The binder covers a stretch of β-sheet and its bordering loops on the target, a lipocalin-like domain-containing protein from Flavobacterium. Methionine, phenylalanine, leucine and alanine make much of this surface nonpolar, with polar and charged side chains among them.

Target sequence: MKYIFIIPTLIFVVSCKNAEPKIEPKELIGSWKMRDVIDQTGQNATEKTTFYKDSVVVEMFANKKLAQRFSTQYKFDTVKNVIHYEFEKQKLNLKILKLTKSEMEVQSPTEKKPIRLIRAE

The starting design is an 89-residue minibinder: QILRRYRKFIFLELEGGEIIFAGRAEAEDGTVYLVYFSSADPDGKFNPVPFASKKEAEEIWKKLVEIAKKNSDEALKYLEEVVEKLRSQ

The predicted pose of the binder on its target:
């Protein structure tokens, strides 16, 4: 968020319901796939993320062929439900908004819209 | 969500089946970076290279995409020439 301070009179309501939904680290384990996107030359592309106990592997596919693979360590903040990992010296802090057996919805601070991931094999 | 970070990206499928990723990203200070996975670096490290300006970034990226639509091996050759030029500054 940029430092555009608009209002000294801004009022917000904080909901003080229960703490964040409880997500156990084991629920993250496995592979999750984002919706396919199109690259600048029209090729179909996707990204698969696989969580292990302490590491995460990200694989990029172009036209269903493996194009790149990266791995790194991650930490899961079970209080705030945030996944922390680093890629290319950049910290990624993904807030989990929804987690079911088949679906994960995450919010990156650099994106306006949440990203929906579907559990993959 | 790495693909979403590179608002513009391409994949180059080379003769022989190897696939090269090339992307461009903008840092918070407005600097535009070119990133690609070199086949000479099998560990998959990205080595971002800054463009001198946003105008240069747009011109080079447009040309790269135009070449890539016709011939991926030539696009990689152009990409590597650009990276070498940018790093020599």
């Amino acid at each position: 968020m940029k430092y555009i301070f608009i209002i000294p009179t801004l009022i917000f309501v904080v909901s003080c319901k229960n703490a964040e939904p409880k997500i156990e680290p084991k629920e993250l384990i496995g592979s999750w796939k984002m919706r396919d996107v199109i690259d600048q030359t029209g090729q179909n592309a996707t990204e698969k993320t696989t969580f292990y106990k302490d590491s995460v592997v990200v694989e990029m596919f172009a036209n269903k062929k493996l194009a790149q693979r990266f791995s790194t360590q991650y930490k899961f903040d079970t209080v705030k439900n945030v996944i922390h990992y680093e890629f290319e010296k950049q910290k990624l802090n993904l807030k989990i908004l929804k987690l079911t057996k088949s679906e994960m919805e995450v919010q990156s601070p650099t994106e306006k819209k949440p990203i929906r991931l579907i559990r993959a094999e | 969500q790495i693909l979403r970070r590179y608002r513009k990206f391409i994949f180059l499928e080379l003769e022989g089946g190897e696939i090269i990723f090339a992307g461009r990203a903008e840092a918070e200070d407005g600097t535009v970076y070119l990133v690609y996975f070199s086949s000479a670096d099998p560990d998959g490290k990205f080595n971002p290279v800054p463009f001198a300006s946003k105008k240069e970034a747009e011109e080079i990226w447009k040309k790269l995409v135009e070449i890539a639509k016709k011939n991926s091996d030539e696009a990689l050759k152009y990409l590597e020439e650009v990276v070498e030029k940018l790093r020599s500054q």

All structures and changes in binding described here are computed, not measured. The binder's N-terminal loop lies across the target's strands, near Glu47, Met60 and Ile115. Its first strand runs beside target Asp39 and Gln40, while its next strands face target Lys65, Ala67 and Gln68. Each trial applies one or more swaps to the best binder so far, called the reference, and is judged against it.

Trial 1 is Leu3Asn, in the N-terminal loop. The leucine rests against target Thr46, Glu47 and Met60, and its backbone hydrogen-bonds to Glu47. Predicted binding with Leu3Asn worsens. Asparagine touches only Glu47, and the backbone bond is gone. A small polar amide is probably a poor substitute for leucine beside a methionine. The starting design remains the reference.

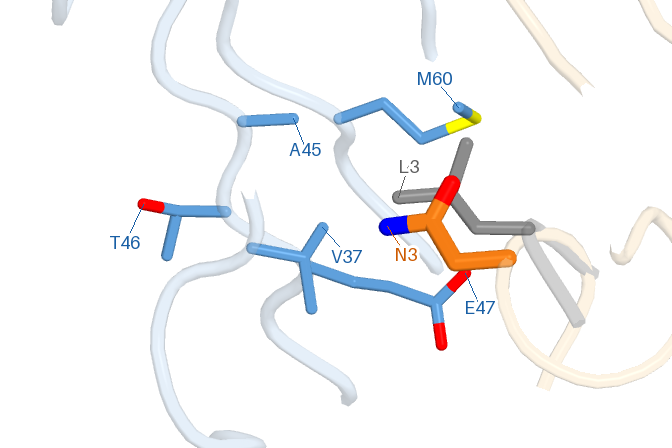
Leu3Asn, with the old side chain in gray, the new one in orange, and target Val37, Ala45, Thr46, Glu47 and Met60 in blue. Dashes in these pictures mark polar contacts in a single prediction; the description keeps to bonds found in a majority of the models.

Trial 2, Arg5Ile, changes a residue of the same loop that hydrogen-bonds to target Gln90 and leans on Leu92. Set against the reference, the variant is predicted to be a far weaker binder. It has no reliable placement on the target, so its contacts are unknown. Isoleucine may lack both the reach and the polar tip needed here.

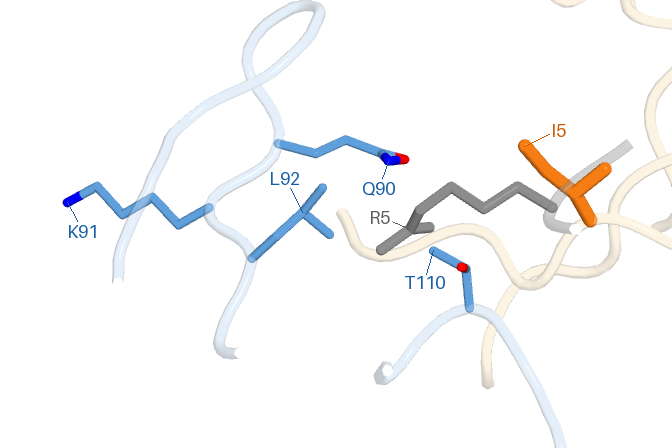
Arg5Ile beside target Gln90, Lys91, Leu92 and Thr110.

Trial 3 makes Ala68Ile in the binder's first helix, where alanine just grazes target Thr41. The model estimates that the swap greatly diminishes binding, and it yields no trustworthy complex. So faint a contact does not explain the loss, though a branched side chain might crowd the binder's own fold.

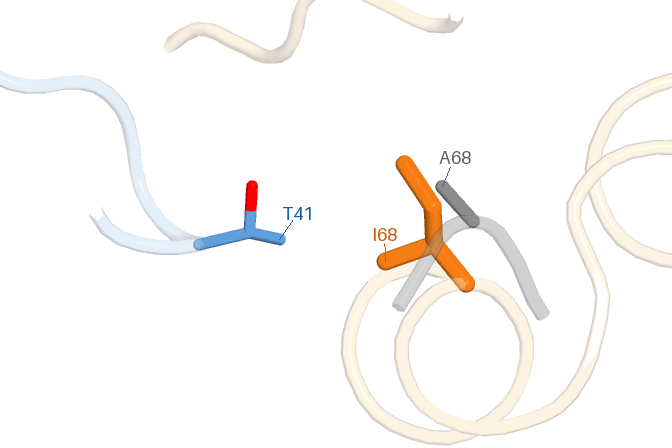
Ala68Ile beside target Thr41.

Trial 4 is Phe9Tyr/Trp61Phe. Binder Phe9, in the first strand, lies against target Asp39 and pairs backbone to backbone with Gln40, which the binder's helical Trp61 also brushes. With these swaps, the modelled association seems to deteriorate sharply. No dependable arrangement emerges, and the added hydroxyl cannot be separated from the smaller ring as the cause.

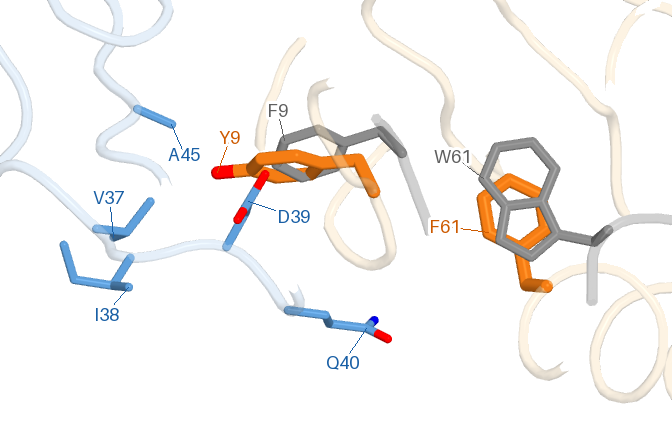
Phe9Tyr/Trp61Phe with target Val37, Ile38, Asp39, Gln40 and Ala45.

Trial 5 is Ile19Met/Val65Ala. Binder Ile19, in the second strand, touches target Lys65 and Ala67, while Val65, in the helix, touches target Gln40. Computed binding with the pair worsens. Methionine keeps only Ala67, alanine merely skims Gln40 and Thr41, and binder Phe21 leaves target Met60. Looser packing at either site could be responsible, despite some contacts gained elsewhere.

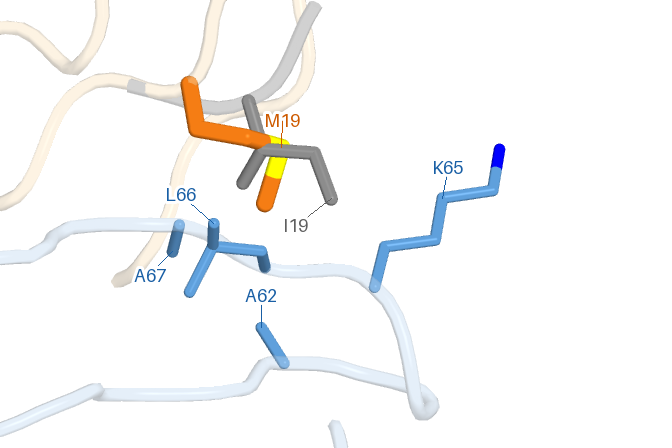
Ile19Met with target Ala62, Lys65, Leu66 and Ala67.

Trial 6, Leu3Arg, returns to the leucine lying on target Thr46, Glu47 and Met60. The variant is expected to bind more weakly than the reference. Arginine lies against target Phe70 instead, and binder Ile2 loses its backbone bond to target Glu47 and its contact with Val58. The long, charged side chain apparently displaces the loop, and no salt bridge to Glu47 forms.

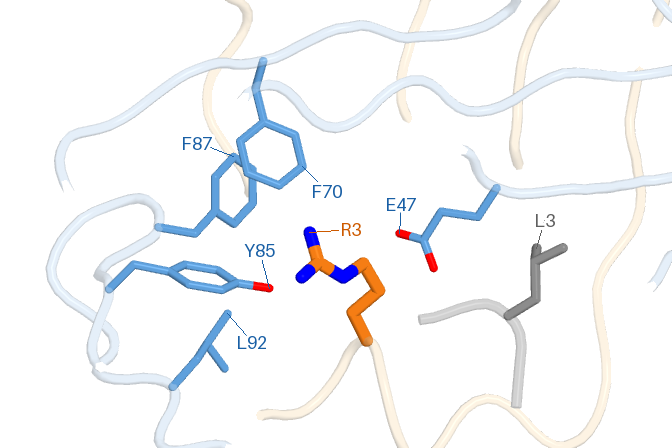
Leu3Arg, with the old binder overlaid on the new pose, near target Glu47, Phe70, Tyr85, Phe87 and Leu92.

Trial 7 puts an acid at the same site, by target Glu47 and Met60, with Leu3Asp. By the model's estimate, binding falls steeply. The binder cannot be positioned with confidence. A carboxylate would plausibly repel Glu47 and be costly to strip of water against methionine.

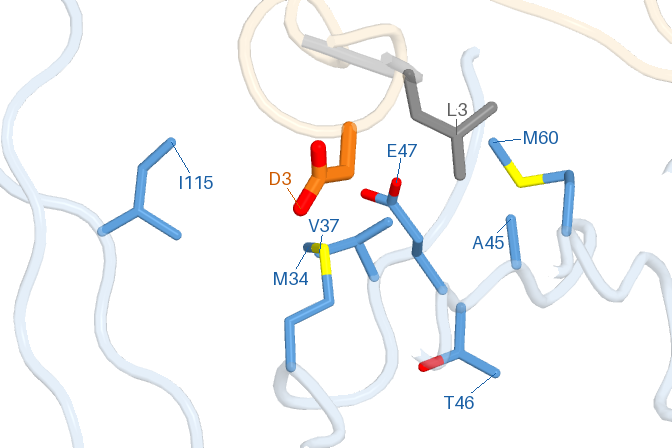
Leu3Asp among target residues including Ala45, Thr46, Glu47 and Met60.

Trial 8 is Phe21Ile, which replaces a second-strand ring that touches target Met60. The predicted association deteriorates greatly, leaving no credible complex to inspect. Other variants lose this contact at less cost, so the ring may also support the binder's own structure.

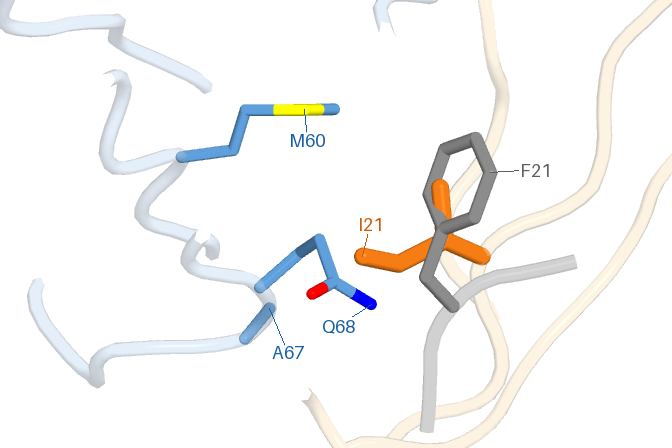
Phe21Ile with target Met60, Ala67 and Gln68.

Trial 9, Phe46His, alters a loop residue spread across target Gln68, Phe70, Phe87 and Glu88. Predicted binding roughly holds, and the swap is not kept. Histidine only grazes Glu88, while binder Leu3 gains target Ala45 and binder Trp61 gains target Gln40. Either these gains compensate, or the phenylalanine contributes less than its broad contact suggests.

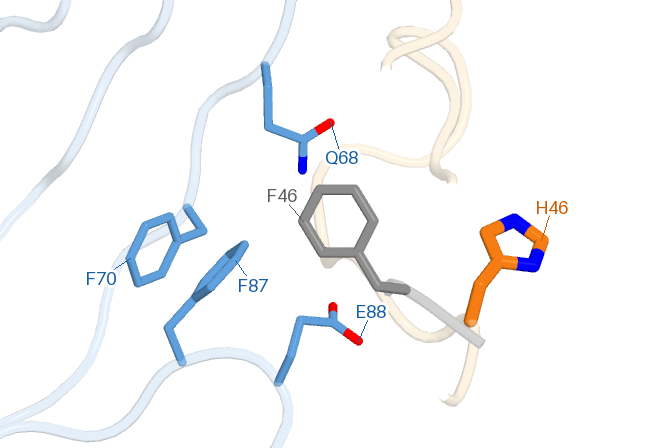
Phe46His with target Gln68, Phe70, Phe87 and Glu88.

Trial 10 is Gly44Met, at a nearby loop position with no lasting target contact. The variant is computed to bind about as well as the reference, which stays unchanged. Methionine reaches target Gln68, Phe70 and Phe87, while binder Phe21 loses target Met60. Together with the preceding trial, this suggests that covering the patch from this loop matters little.

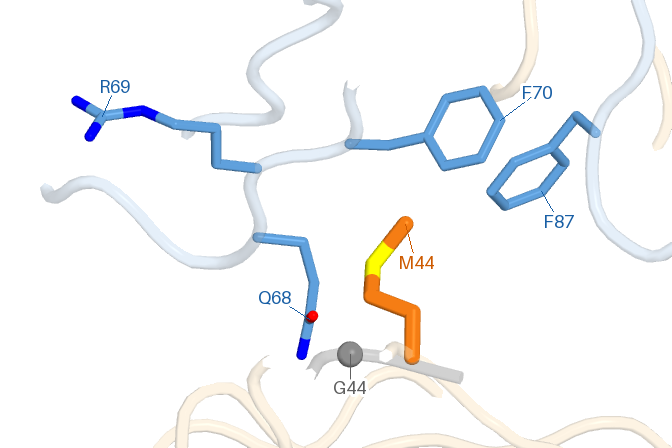
Gly44Met with target Gln68, Arg69, Phe70 and Phe87.

Trial 11 makes Phe11Lys in the first strand. The ring sits on target Ala45, Met60, Ala62 and Ala67, and the backbone hydrogen-bonds to target Asp39 and Gln43. The model estimates much diminished binding and gives no secure placement. The small alanines likely form a nonpolar floor that has room for a ring but offers nothing to a charge.

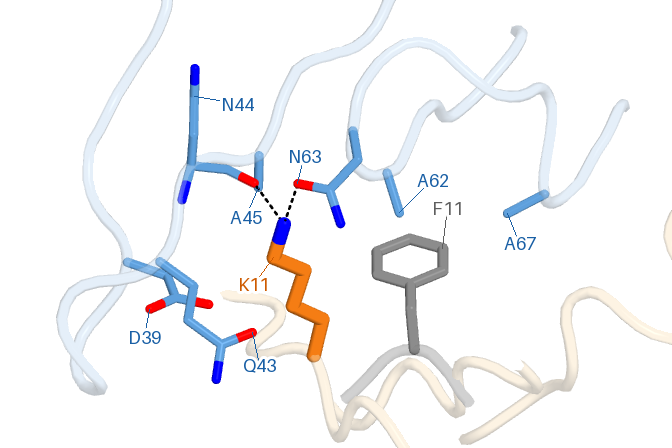
Phe11Lys among target residues including Asp39, Gln43, Ala45, Ala62 and Ala67.

Trial 12 is Arg5Glu/Glu13Asp. Binder Arg5 engages target Gln90 and Leu92, and Glu13, in the first strand, forms a salt bridge with target Lys65. With both swaps, the computed association seems to deteriorate severely, and the bound geometry is uncertain. Charge reversal at one site or shorter reach at the other could be responsible.

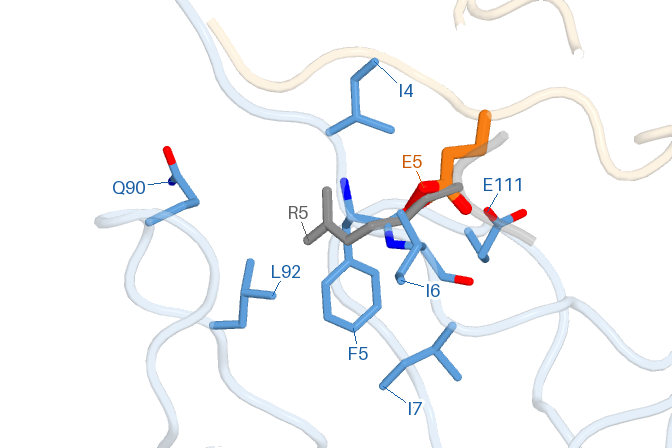
Arg5Glu with target residues including Gln90, Leu92 and Glu111.

Trial 13, Arg4His, changes an N-terminal loop residue that touches only target Ile115. Predicted binding with Arg4His improves. Histidine keeps Ile115 and adds target Met34 and Glu111, so a compact ring may settle here more readily than a long, flexible cation. This variant becomes the reference.

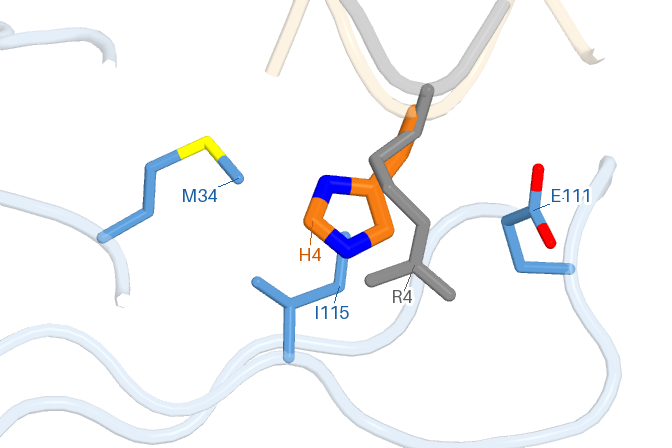
Arg4His with target Met34, Glu111 and Ile115.

Trial 14 is Leu3Tyr. In the new reference, the leucine touches target Met34, Thr46, Glu47 and Met60 and retains its backbone bond to Glu47. The variant is predicted to be a much weaker binder. Tyrosine adds target Val37 and Ala45 and hydrogen-bonds to the backbone of Thr46 and Phe61, but gives up Met34 and the Glu47 bond. These contacts do not readily explain so large a loss, although the bulkier ring may strain the loop. Leucine stays.

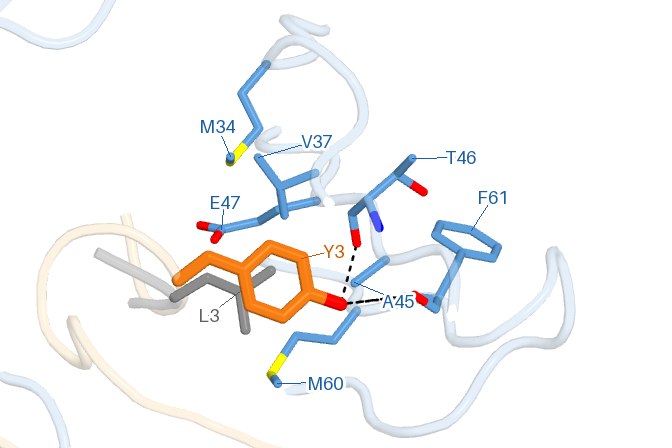
Leu3Tyr among target residues including Val37, Thr46, Glu47, Met60 and Phe61.

Trial 15 makes Gln1Met at the binder's tip. In this reference, glutamine lies on target Ile115 and Leu117, hydrogen-bonding to Thr49 through its side chain and to Tyr85 through its backbone. The model estimates that Gln1Met boosts binding. Methionine nestles against Thr49, Ile115 and Leu117 without those bonds, suggesting that nonpolar burial is worth more here than an amide's polar contact. The swap joins Arg4His in the reference.

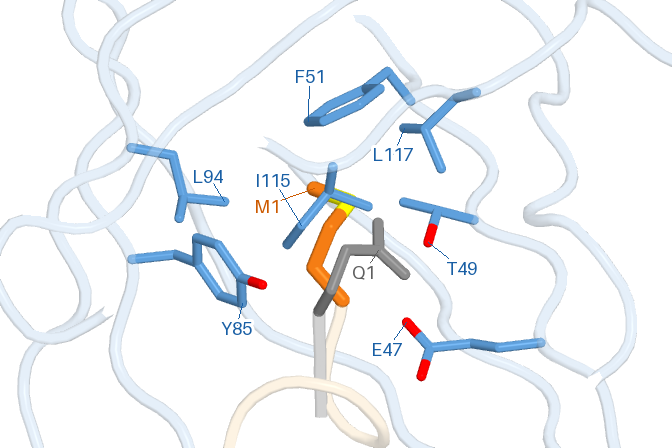
Gln1Met among target residues including Thr49, Tyr85, Ile115 and Leu117.

Trial 16, Arg24Phe, alters a second-strand residue that makes no consistent contact with the target. The modelled association deteriorates greatly, and the swap is dropped. Phenylalanine makes no steady contact either, but others shift, and binder Lys8 and Phe11 lose target Gln40 and Met60, respectively. The cause is unclear and may lie in the binder's fold.

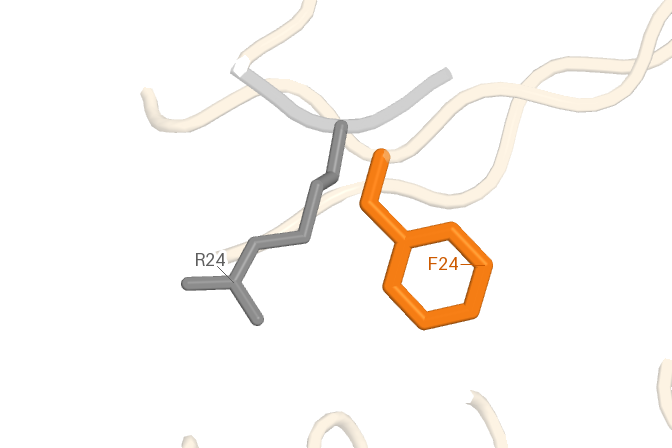
Arg24Phe, with no target residue near enough to be drawn.

Trial 17 is Ile2Leu/Pro48Phe. Binder Ile2 touches target Val58, Met60, Phe70 and Phe87, with a backbone bond to Glu47, while Pro48, in the fourth strand, scarcely reaches target Gln90. Predicted binding with the pair improves, and both swaps are carried forward. Leucine keeps Glu47, Met60 and Phe87 and trades Val58 and Phe70 for Leu92. Phenylalanine rests on Gln90, whose hydrogen bond passes from binder Arg5 to Tyr6, as Arg5 turns to the backbone of target Lys91. A better fit around these residues may explain the gain, but neither swap can be credited alone.

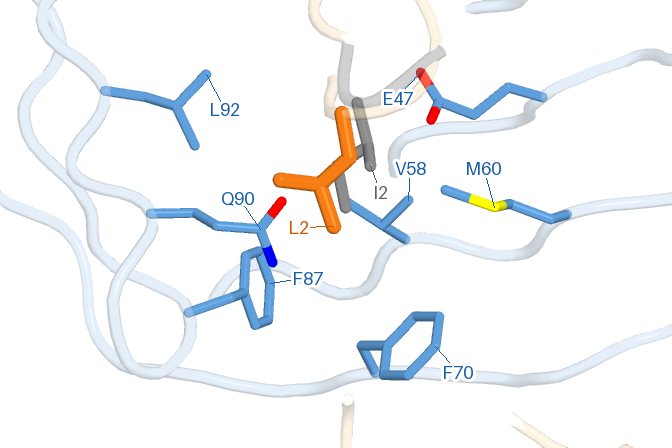
Ile2Leu among target residues including Glu47, Met60, Phe87 and Leu92.

Trial 18, Met1Gln, restores the original first residue. Methionine now sits among target Phe51, Leu94, Val106 and Leu117, with backbone bonds to Thr49 and Tyr85. Set against the reference, the variant is a weaker binder in the prediction. Glutamine hydrogen-bonds to Thr49 and touches target Glu47, Ile115 and Leu117, leaving most of that hydrophobic pocket. This supports the burial explanation in a second background, and methionine is retained.

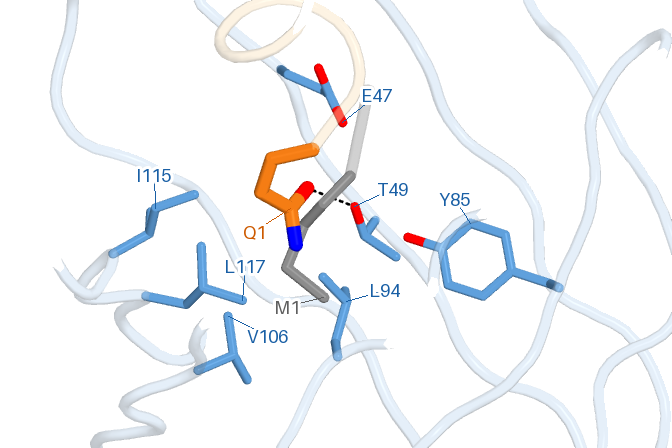
Met1Gln among target residues including Thr49, Leu94, Val106 and Leu117.

Trial 19 is Ile19Ser, at the second-strand position lying on target Lys65 and Ala67. The model estimates that the swap diminishes binding by a wide margin. Serine makes only glancing contact with target Ala62 and Ala67, and contacts along the binder's N-terminal loop rearrange. It is probably too small and polar to cover the alanine and the hydrocarbon stem of the lysine.

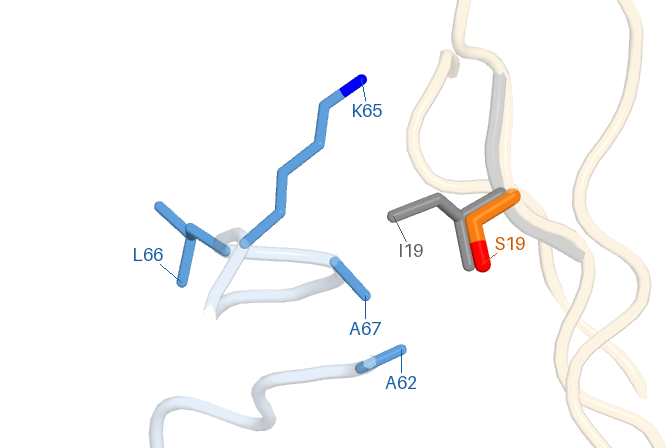
Ile19Ser with target Ala62, Lys65, Leu66 and Ala67.

The best design overall is Gln1Met/Ile2Leu/Arg4His/Pro48Phe, from trial 17. It is predicted to bind far better than the starting design, and its interface is modelled with confidence.

Final sequence: MLLHRYRKFIFLELEGGEIIFAGRAEAEDGTVYLVYFSSADPDGKFNFVPFASKKEAEEIWKKLVEIAKKNSDEALKYLEEVVEKLRSQ

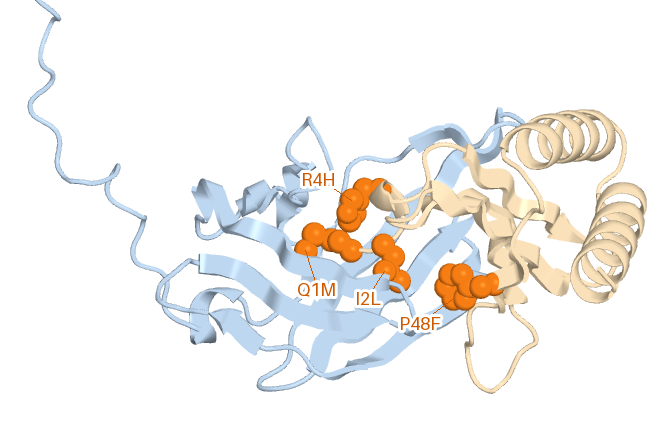
The final complex, with the target in pale blue, the binder in pale orange, and side chains that differ from the start as orange spheres.

Against this target, the predictions favor a closely fitted N-terminal loop that begins with nonpolar side chains. Binder position 1 prefers methionine to glutamine for the pocket of target Phe51, Leu94, Val106 and Leu117. Leucines at positions 2 and 3 cover target Met60 while their backbones bond to Glu47, and position 3 fares worse with asparagine, arginine, aspartate or tyrosine. Histidine suits position 4, beside target Glu111 and Ile115, and arginine is best kept at position 5. Binder Leu2 and Phe48 are supported only as a pair.

Along the binder's sheet, the favored design keeps the backbone pairing of Phe9 with target Gln40, the ring of Phe11 over the target's alanines, and Ile19 against target Lys65 and Ala67, with Glu13 bridging to that lysine. The predictions argue against a positive charge at position 11 or a small polar residue at 19, and for caution with binder Phe21, Arg24 and Ala68, where swaps are costly despite little target contact. They also give no reason to pursue contact for its own sake, since added packing brings no clear gain at position 44 and accompanies a large predicted loss at position 3.